# Refining a minibinder against a cobalamin biosynthesis protein

The target, a cobalamin biosynthesis protein from Oceanospirillales, or possibly one domain of it: MSDNGCTNNRFAGSVKAAYVVGIGSERGTPLEVIGQGVMQYLDQLDIDIQDVLVASLEIKQYDPAYGRFAQVHDVPFVTCDAVTLSAVSGCSDPSIPWFDPKSISERSALFFSGAQQLLAPSFSFRLCLGERGVVVSVCKVLRAQVQDRERSEPYLDF

The starting binder, a helical miniprotein of 83 residues: RFLRDLRRFLRQFRRQFGVRDLRNLEEFFEARYRRIRRRYGDIDLSHLLYEFFRNMSRRDYERFLRRFGLPPSEAAFQFYDRI

Modelled complex:
Amino acid sequence: MSDNGCTNNRFAGSVKAAYVVGIGSERGTPLEVIGQGVMQYLDQLDIDIQDVLVASLEIKQYDPAYGRFAQVHDVPFVTCDAVTLSAVSGCSDPSIPWFDPKSISERSALFFSGAQQLLAPSFSFRLCLGERGVVVSVCKVLRAQVQDRERSEPYLDF
Amino acid sequence: RFLRDLRRFLRQFRRQFGVRDLRNLEEFFEARYRRIRRRYGDIDLSHLLYEFFRNMSRRDYERFLRRFGLPPSEAAFQFYDRI
Repeated sequence: MSDNGCTNNRFAGSVKAAYVVGIGSERGTPLEVIGQGVMQYLDQLDIDIQDVLVASLEIKQYDPAYGRFAQVHDVPFVTCDAVTLSAVSGCSDPSIPWFDPKSISERSALFFSGAQQLLAPSFSFRLCLGERGVVVSVCKVLRAQVQDRERSEPYLDF
Repeated sequence: RFLRDLRRFLRQFRRQFGVRDLRNLEEFFEARYRRIRRRYGDIDLSHLLYEFFRNMSRRDYERFLRRFGLPPSEAAFQFYDRI
């Protein structure tokens, strides 16, 4: 029953995606950079964009580049608050600040997938040296054989 | 509930930058929230923070850090560049 009990969005239990793509980017990174980074990594991993749910930090829901990316590909876009993301385990380097694009990317993918580890090492992309870049992480959605997400809802106090 | 979310956010901000007292910053954002709500209707914390930092020049950010006793460290400017 808790498939609709996710506190962050209308994500819980209704998601049909097989993968979660977590995206973190430097401030002002344009749609072109985000899009090329995501699509290039998905191609590298042989993942169809139509099987993907896109995730990031809550503040990114107001960055038009993220929304437009999801709209162009007709895929779901979900976000999670900083406190919740800060508590997510399984990222490759927990010492990296929570606001770092790598941290946001990894933690948002882990949180919304329920996975305990990334599918592959996170991917960094930029068009030109010295320009703003994006970090892309992918997790496979954790599903029990016949159950809804039961471990996806950590209690967060901090 | 804006105030609860603000306190949670500032806790993470305090931990990251090692600042003990952020009451002045909390009051600053609360006052800004009340002004926006009165004029434009309700707004959540993430939206307010996005608009606040997006419109801030680097010089404005330096003044912000100084005003609220936040060290102008490499980490502080990484935050500015990444949020």

The site on the target combined a helical stretch from E58 to Y62, a loop carrying E26 and R27, an aromatic loop around W98 and F99, and a patch from D81 to S86. All structures and binding effects described here were computed, and none was measured in a laboratory.

Each candidate carried one or more swaps and was compared with the parent sequence, the best design up to that point.

## 1. R15->H/I83->F

This candidate was predicted to bind worse. Binder R15 had made no steady contact, while the terminal I83 had rested against target I59 and hydrogen-bonded to K60 through the backbone. A bulky ring may have fitted poorly there, but the candidate could not be placed reliably on the target, so the cause remained uncertain.

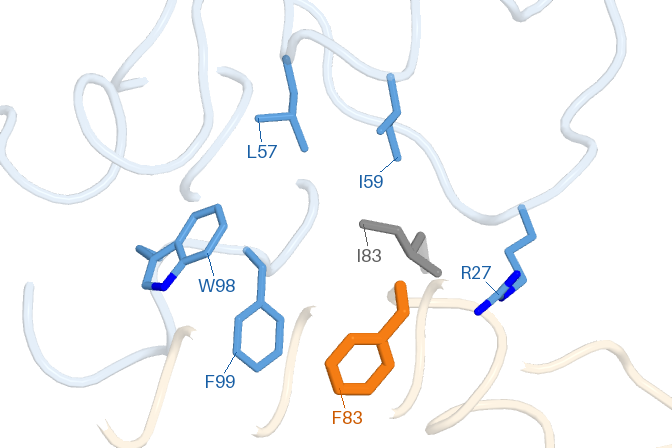
I83->F near target I59, W98 and F99, with the old side chain in gray, the new one in orange and target residues in blue. Throughout, dashed lines are the polar contacts of just the one model drawn; the text counts only contacts that most of the models share.

## 2. Q16->R/L49->M

Computed binding went down with this pair. In the parent, Q16 on the first helix lay against target P97 and F99, and L49 on the third helix touched target I59. Both swaps lengthened a side chain, but without a trustworthy model of the complex, neither could be blamed.

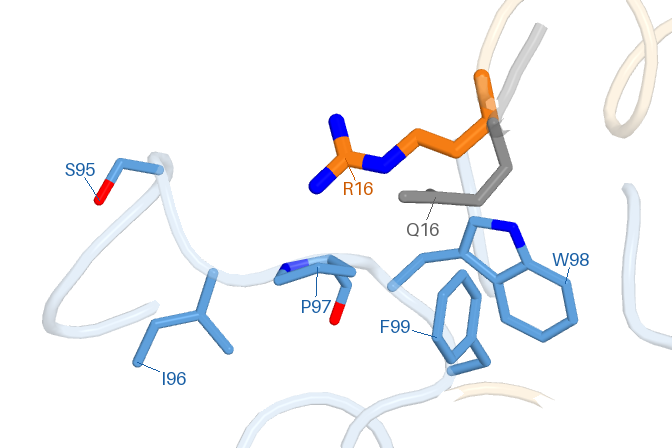
Q16->R beside target P97, W98 and F99.

## 3. R1->S/R82->Y

These swaps were predicted to make the binder bind far more tightly. Position 1 had no lasting contact with either side chain. On the fifth helix, binder R82 had touched target D100 and P101, forming a salt bridge with D100. Y82 gave up that bridge but nestled against E26, F99, D100 and P101, and added a backbone hydrogen bond to K60. Binder I83 also reached target F99.

The ring's broader packing was the likeliest explanation, although it was not tested alone. This candidate became the parent sequence.

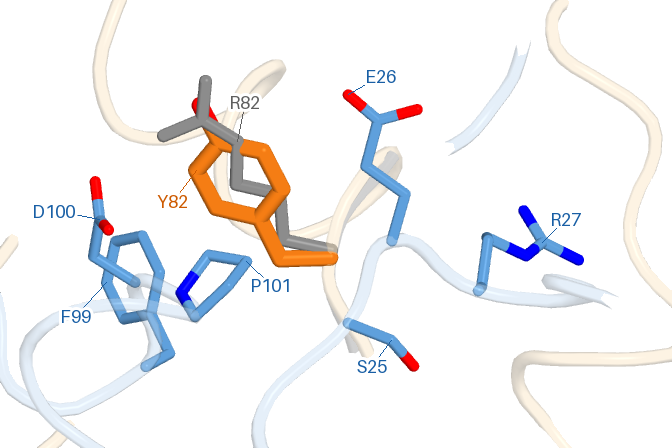
R82->Y among target E26, F99, D100 and P101.

## 4. N55->H

This swap was predicted to be harmless, with no real gain either. Neither asparagine nor histidine engaged the target from this spot on the third helix, and the parent was kept.

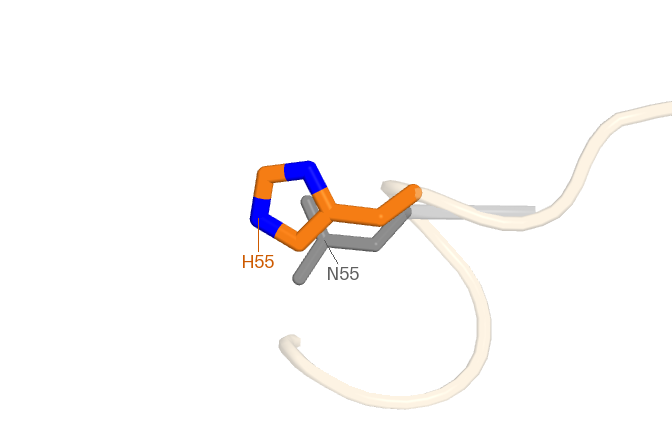
N55->H, with no target residue close enough to be drawn.

## 5. R8->E

Reversing this charge on the first helix was predicted to be harmful. Binder R8 had formed a salt bridge with target D81 and leaned on V83, whereas E8 only grazed V83. Losing the ion pair, and bringing one acid near another, plausibly explained the decline.

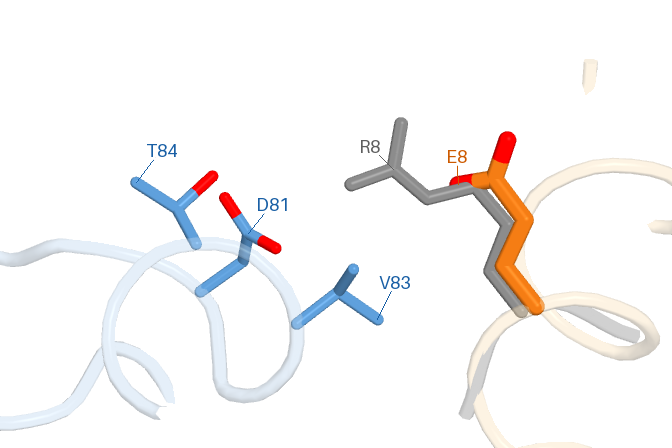
R8->E near target D81 and V83.

## 6. S46->A/Y82->R

Computed binding fell sharply. On the third helix, A46 touched the same target residues as serine had: E58, I59 and Y62. The restored R82 recovered its salt bridge to D100 but lost the tyrosine's contacts with E26, F99 and K60. Binder I83 shifted from target F99 to W98 and regained its backbone bond to K60.

Together with candidate 3, this suggested that aromatic packing at position 82 was worth more than the salt bridge.

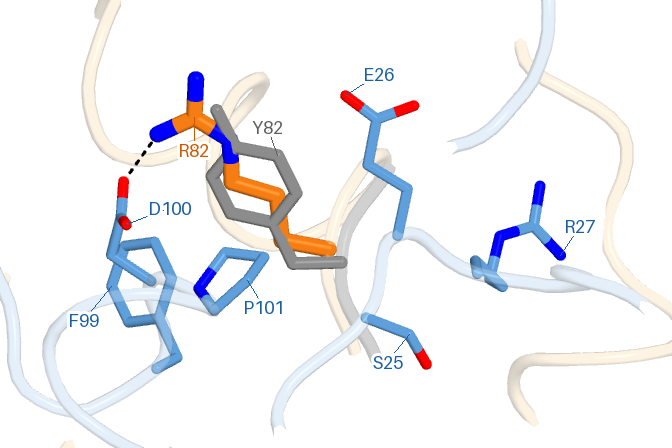
Y82->R among target E26, F99, D100 and P101.

## 7. Q12->L

With this single swap, the binder was predicted to bind better. Q12, on the first helix, had touched target V83 and hydrogen-bonded to S86. Leucine lost that bond but fitted against A82, V83, S86 and W98, while binder F9 gained contact with A82. This mostly nonpolar patch apparently suited a hydrophobic side chain better than an amide. L12 joined the parent sequence.

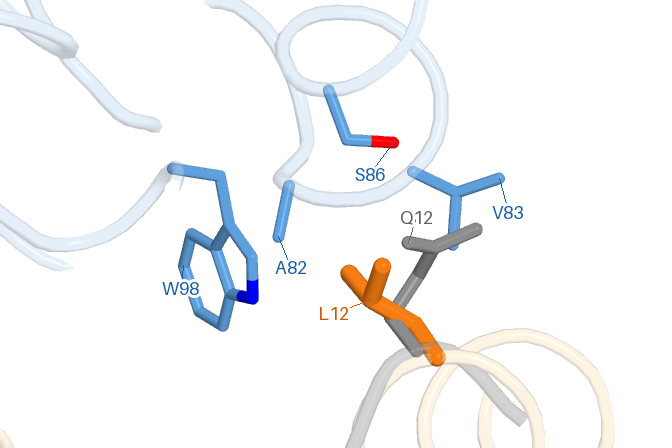
Q12->L against target A82, V83, S86 and W98.

## 8. R8->E/I83->L

The model predicted weaker binding for this combination. E8 again lacked the salt bridge to target D81. L83 held on to target I59 but lost F99, and binder Y80 lost its backbone hydrogen bond to R27. Since R8->E had already been unfavorable alone, the leucine's share was unclear.

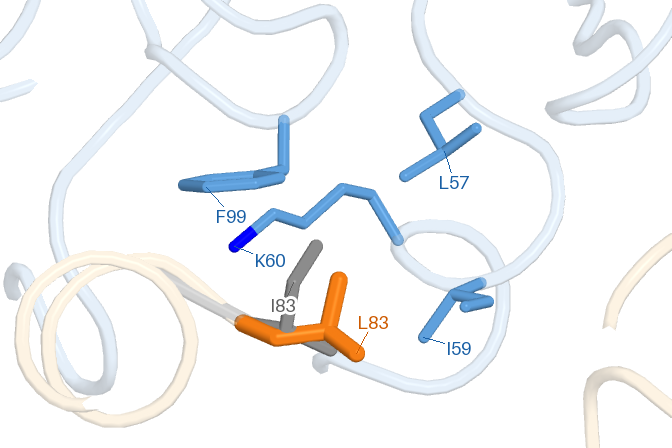
I83->L near target I59, K60 and F99.

## 9. R8->W/S46->M

This candidate was predicted to bind far worse. W8 still touched target V83 but could not form a salt bridge with D81. M46 added contact with target Y62 and lost the hydrogen bond to E58 that serine made in this parent.

Packing also thinned elsewhere: binder F9, L12 and L49 lost target A82, S86 and I59, respectively. One or both of the bulky replacements may have nudged the helices out of position.

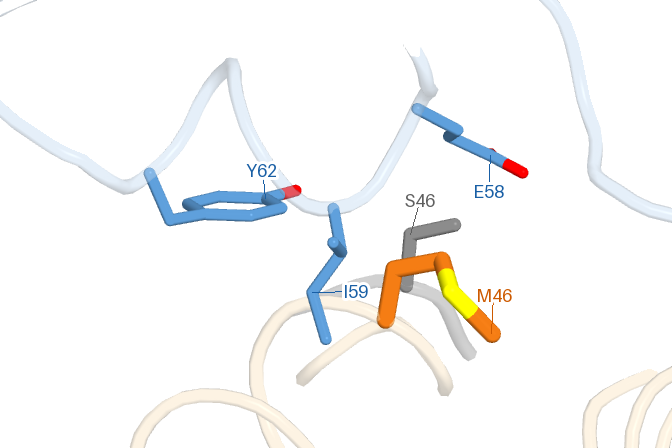
S46->M beside target E58, I59 and Y62.

## 10. H47->F/A75->I

Computed binding stayed about level. F47, on the third helix, lay against target Y62 just as histidine had. On the fifth helix, I75 made fuller contact with target F99, which alanine had only brushed, and binder Q16 and I83 both reached W98. The added packing brought no clear predicted benefit, so neither swap was kept.

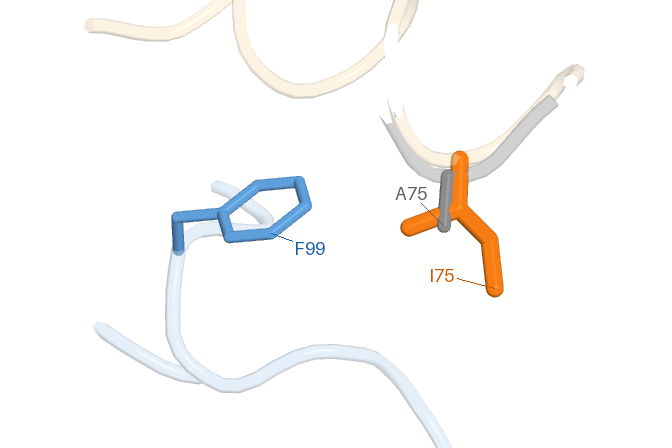
A75->I next to target F99.

## 11. Q16->R

On its own, this swap was predicted to be harmful. Binder Q16 had touched target F99, and arginine touched both F99 and P97, so the contacts did not explain the result. One possibility was the cost of holding a charge against a nonpolar surface without an acidic partner.

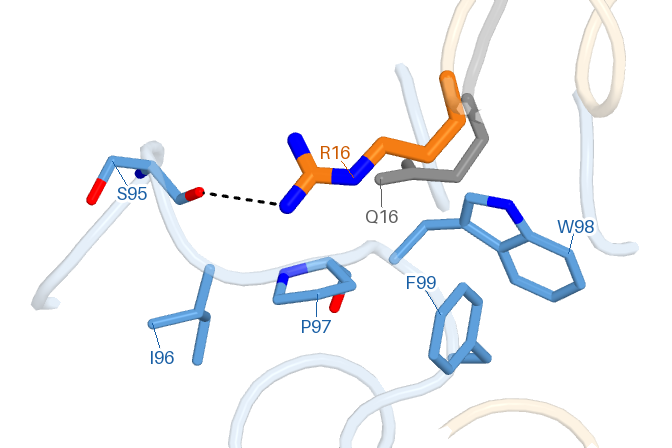
Q16->R alongside target P97 and F99.

## 12. Q78->N

Shortening this amide on the fifth helix left computed binding essentially unchanged. Both side chains merely skimmed target F99, so there was probably little to gain or lose. The parent stayed in place.

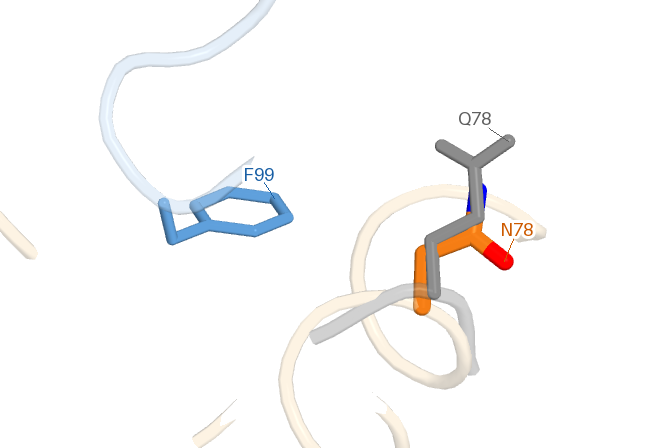
Q78->N near target F99.

## 13. Q78->L/Y80->T

This pair was predicted to bind much more weakly. Binder Q78 had been marginal to the interface, but Y80 had lain against target R27 and hydrogen-bonded to it through both backbone and side chain. Threonine lacks the ring and reach of tyrosine, making it the more likely culprit. That remained a guess, as two swaps came together and no dependable placement emerged.

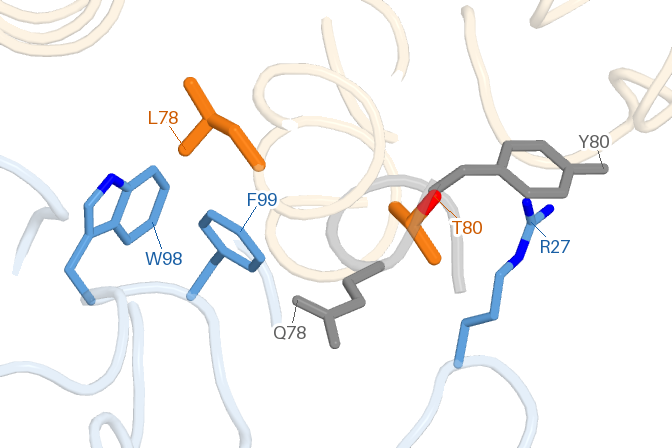
Y80->T and Q78->L near target R27, W98 and F99, with the variant laid onto the parent's pose.

## 14. S46->A/R54->D/Y80->H

Computed binding went up with these three swaps. A46 gave up the hydrogen bond to target E58 but touched E58, I59 and Y62. On the same helix, R54 had met target R27 only through a backbone hydrogen bond, while D54 lay against it and formed a salt bridge. H80 preserved the kinds of contact that tyrosine had made with R27. Elsewhere, binder D44 gained packing with target Y62 and I83 with W98, while F53 lost its backbone bond to R27.

Replacing a like charge with an opposite one beside R27 was an appealing explanation, though no swap was isolated. All three entered the parent sequence. The result also made A46 a less likely cause of the drop in candidate 6.

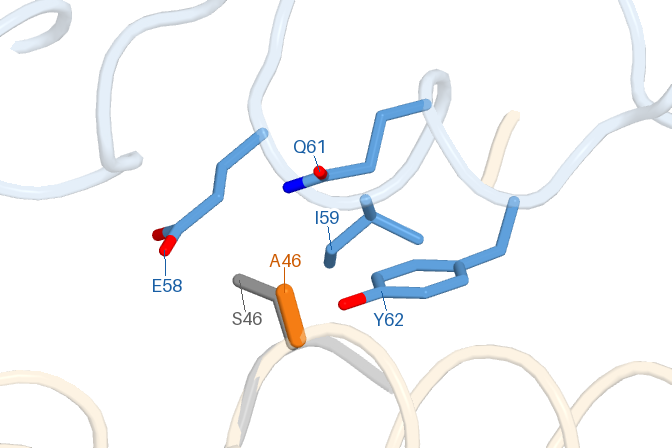
S46->A beside target E58, I59 and Y62.

## 15. Q16->R/I83->L

These swaps were predicted to weaken binding. R16 again added target P97 to its contact with F99. L83 kept target I59 and gained L57, but left W98 and F99. Binder F9 also lost W98, and D54 no longer packed against R27.

A looser hold on the aromatic loop may have mattered, but Q16->R alone could have accounted for the decline. Neither swap was retained.

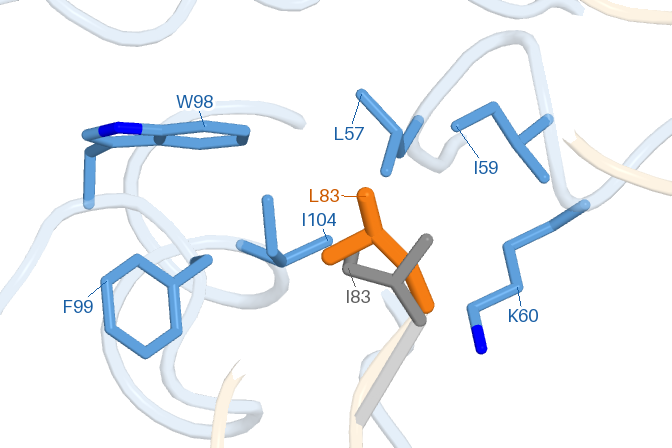
I83->L among target L57, I59, W98 and F99.

## The final design and the target's preferences

The best design overall was candidate 14, carrying R1->S/Q12->L/S46->A/R54->D/Y80->H/R82->Y. It was predicted to bind far better than the starting binder, with a confidently modelled interface.

Its sequence: SFLRDLRRFLRLFRRQFGVRDLRNLEEFFEARYRRIRRRYGDIDLAHLLYEFFDNMSRRDYERFLRRFGLPPSEAAFQFHDYI

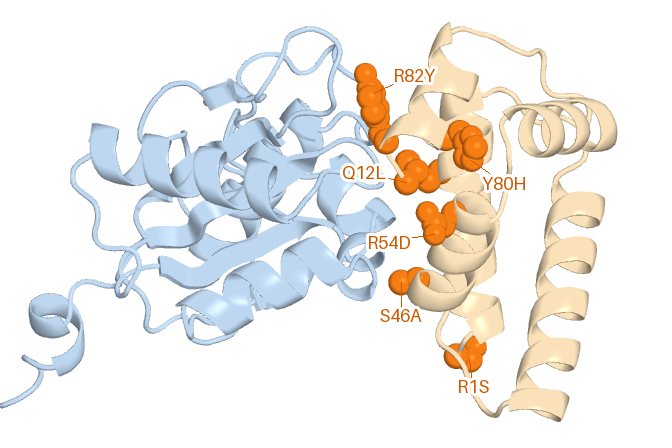
The final complex, with the target in pale blue, the binder in pale orange and the side chains that differ from the start as orange spheres.

The predictions favored hydrophobic and aromatic cover for the target's nonpolar surfaces. Binder L12 against target A82, V83 and W98 was the one gain isolated by a single swap, while Y82 against F99 and P101 accompanied the largest. Binder F9, F17, F79 and I83 completed the packing around W98 and F99. Binder L49, Y50 and a small residue at 46 covered target I59, with a ring at 47 against Y62.

They also favored charges with a matching partner: binder R8 for target D81 and, less certainly, binder D54 for target R27. R27 was further held by the backbone of binder D81 and by a hydrogen-bonding ring at 80, either tyrosine or histidine.

The clearest things to avoid were glutamate at binder position 8 and arginine at 16. Arginine at 82, tryptophan at 8, methionine at 46, threonine at 80, and leucine or phenylalanine at 83 also looked unfavorable, though each was judged only alongside another swap.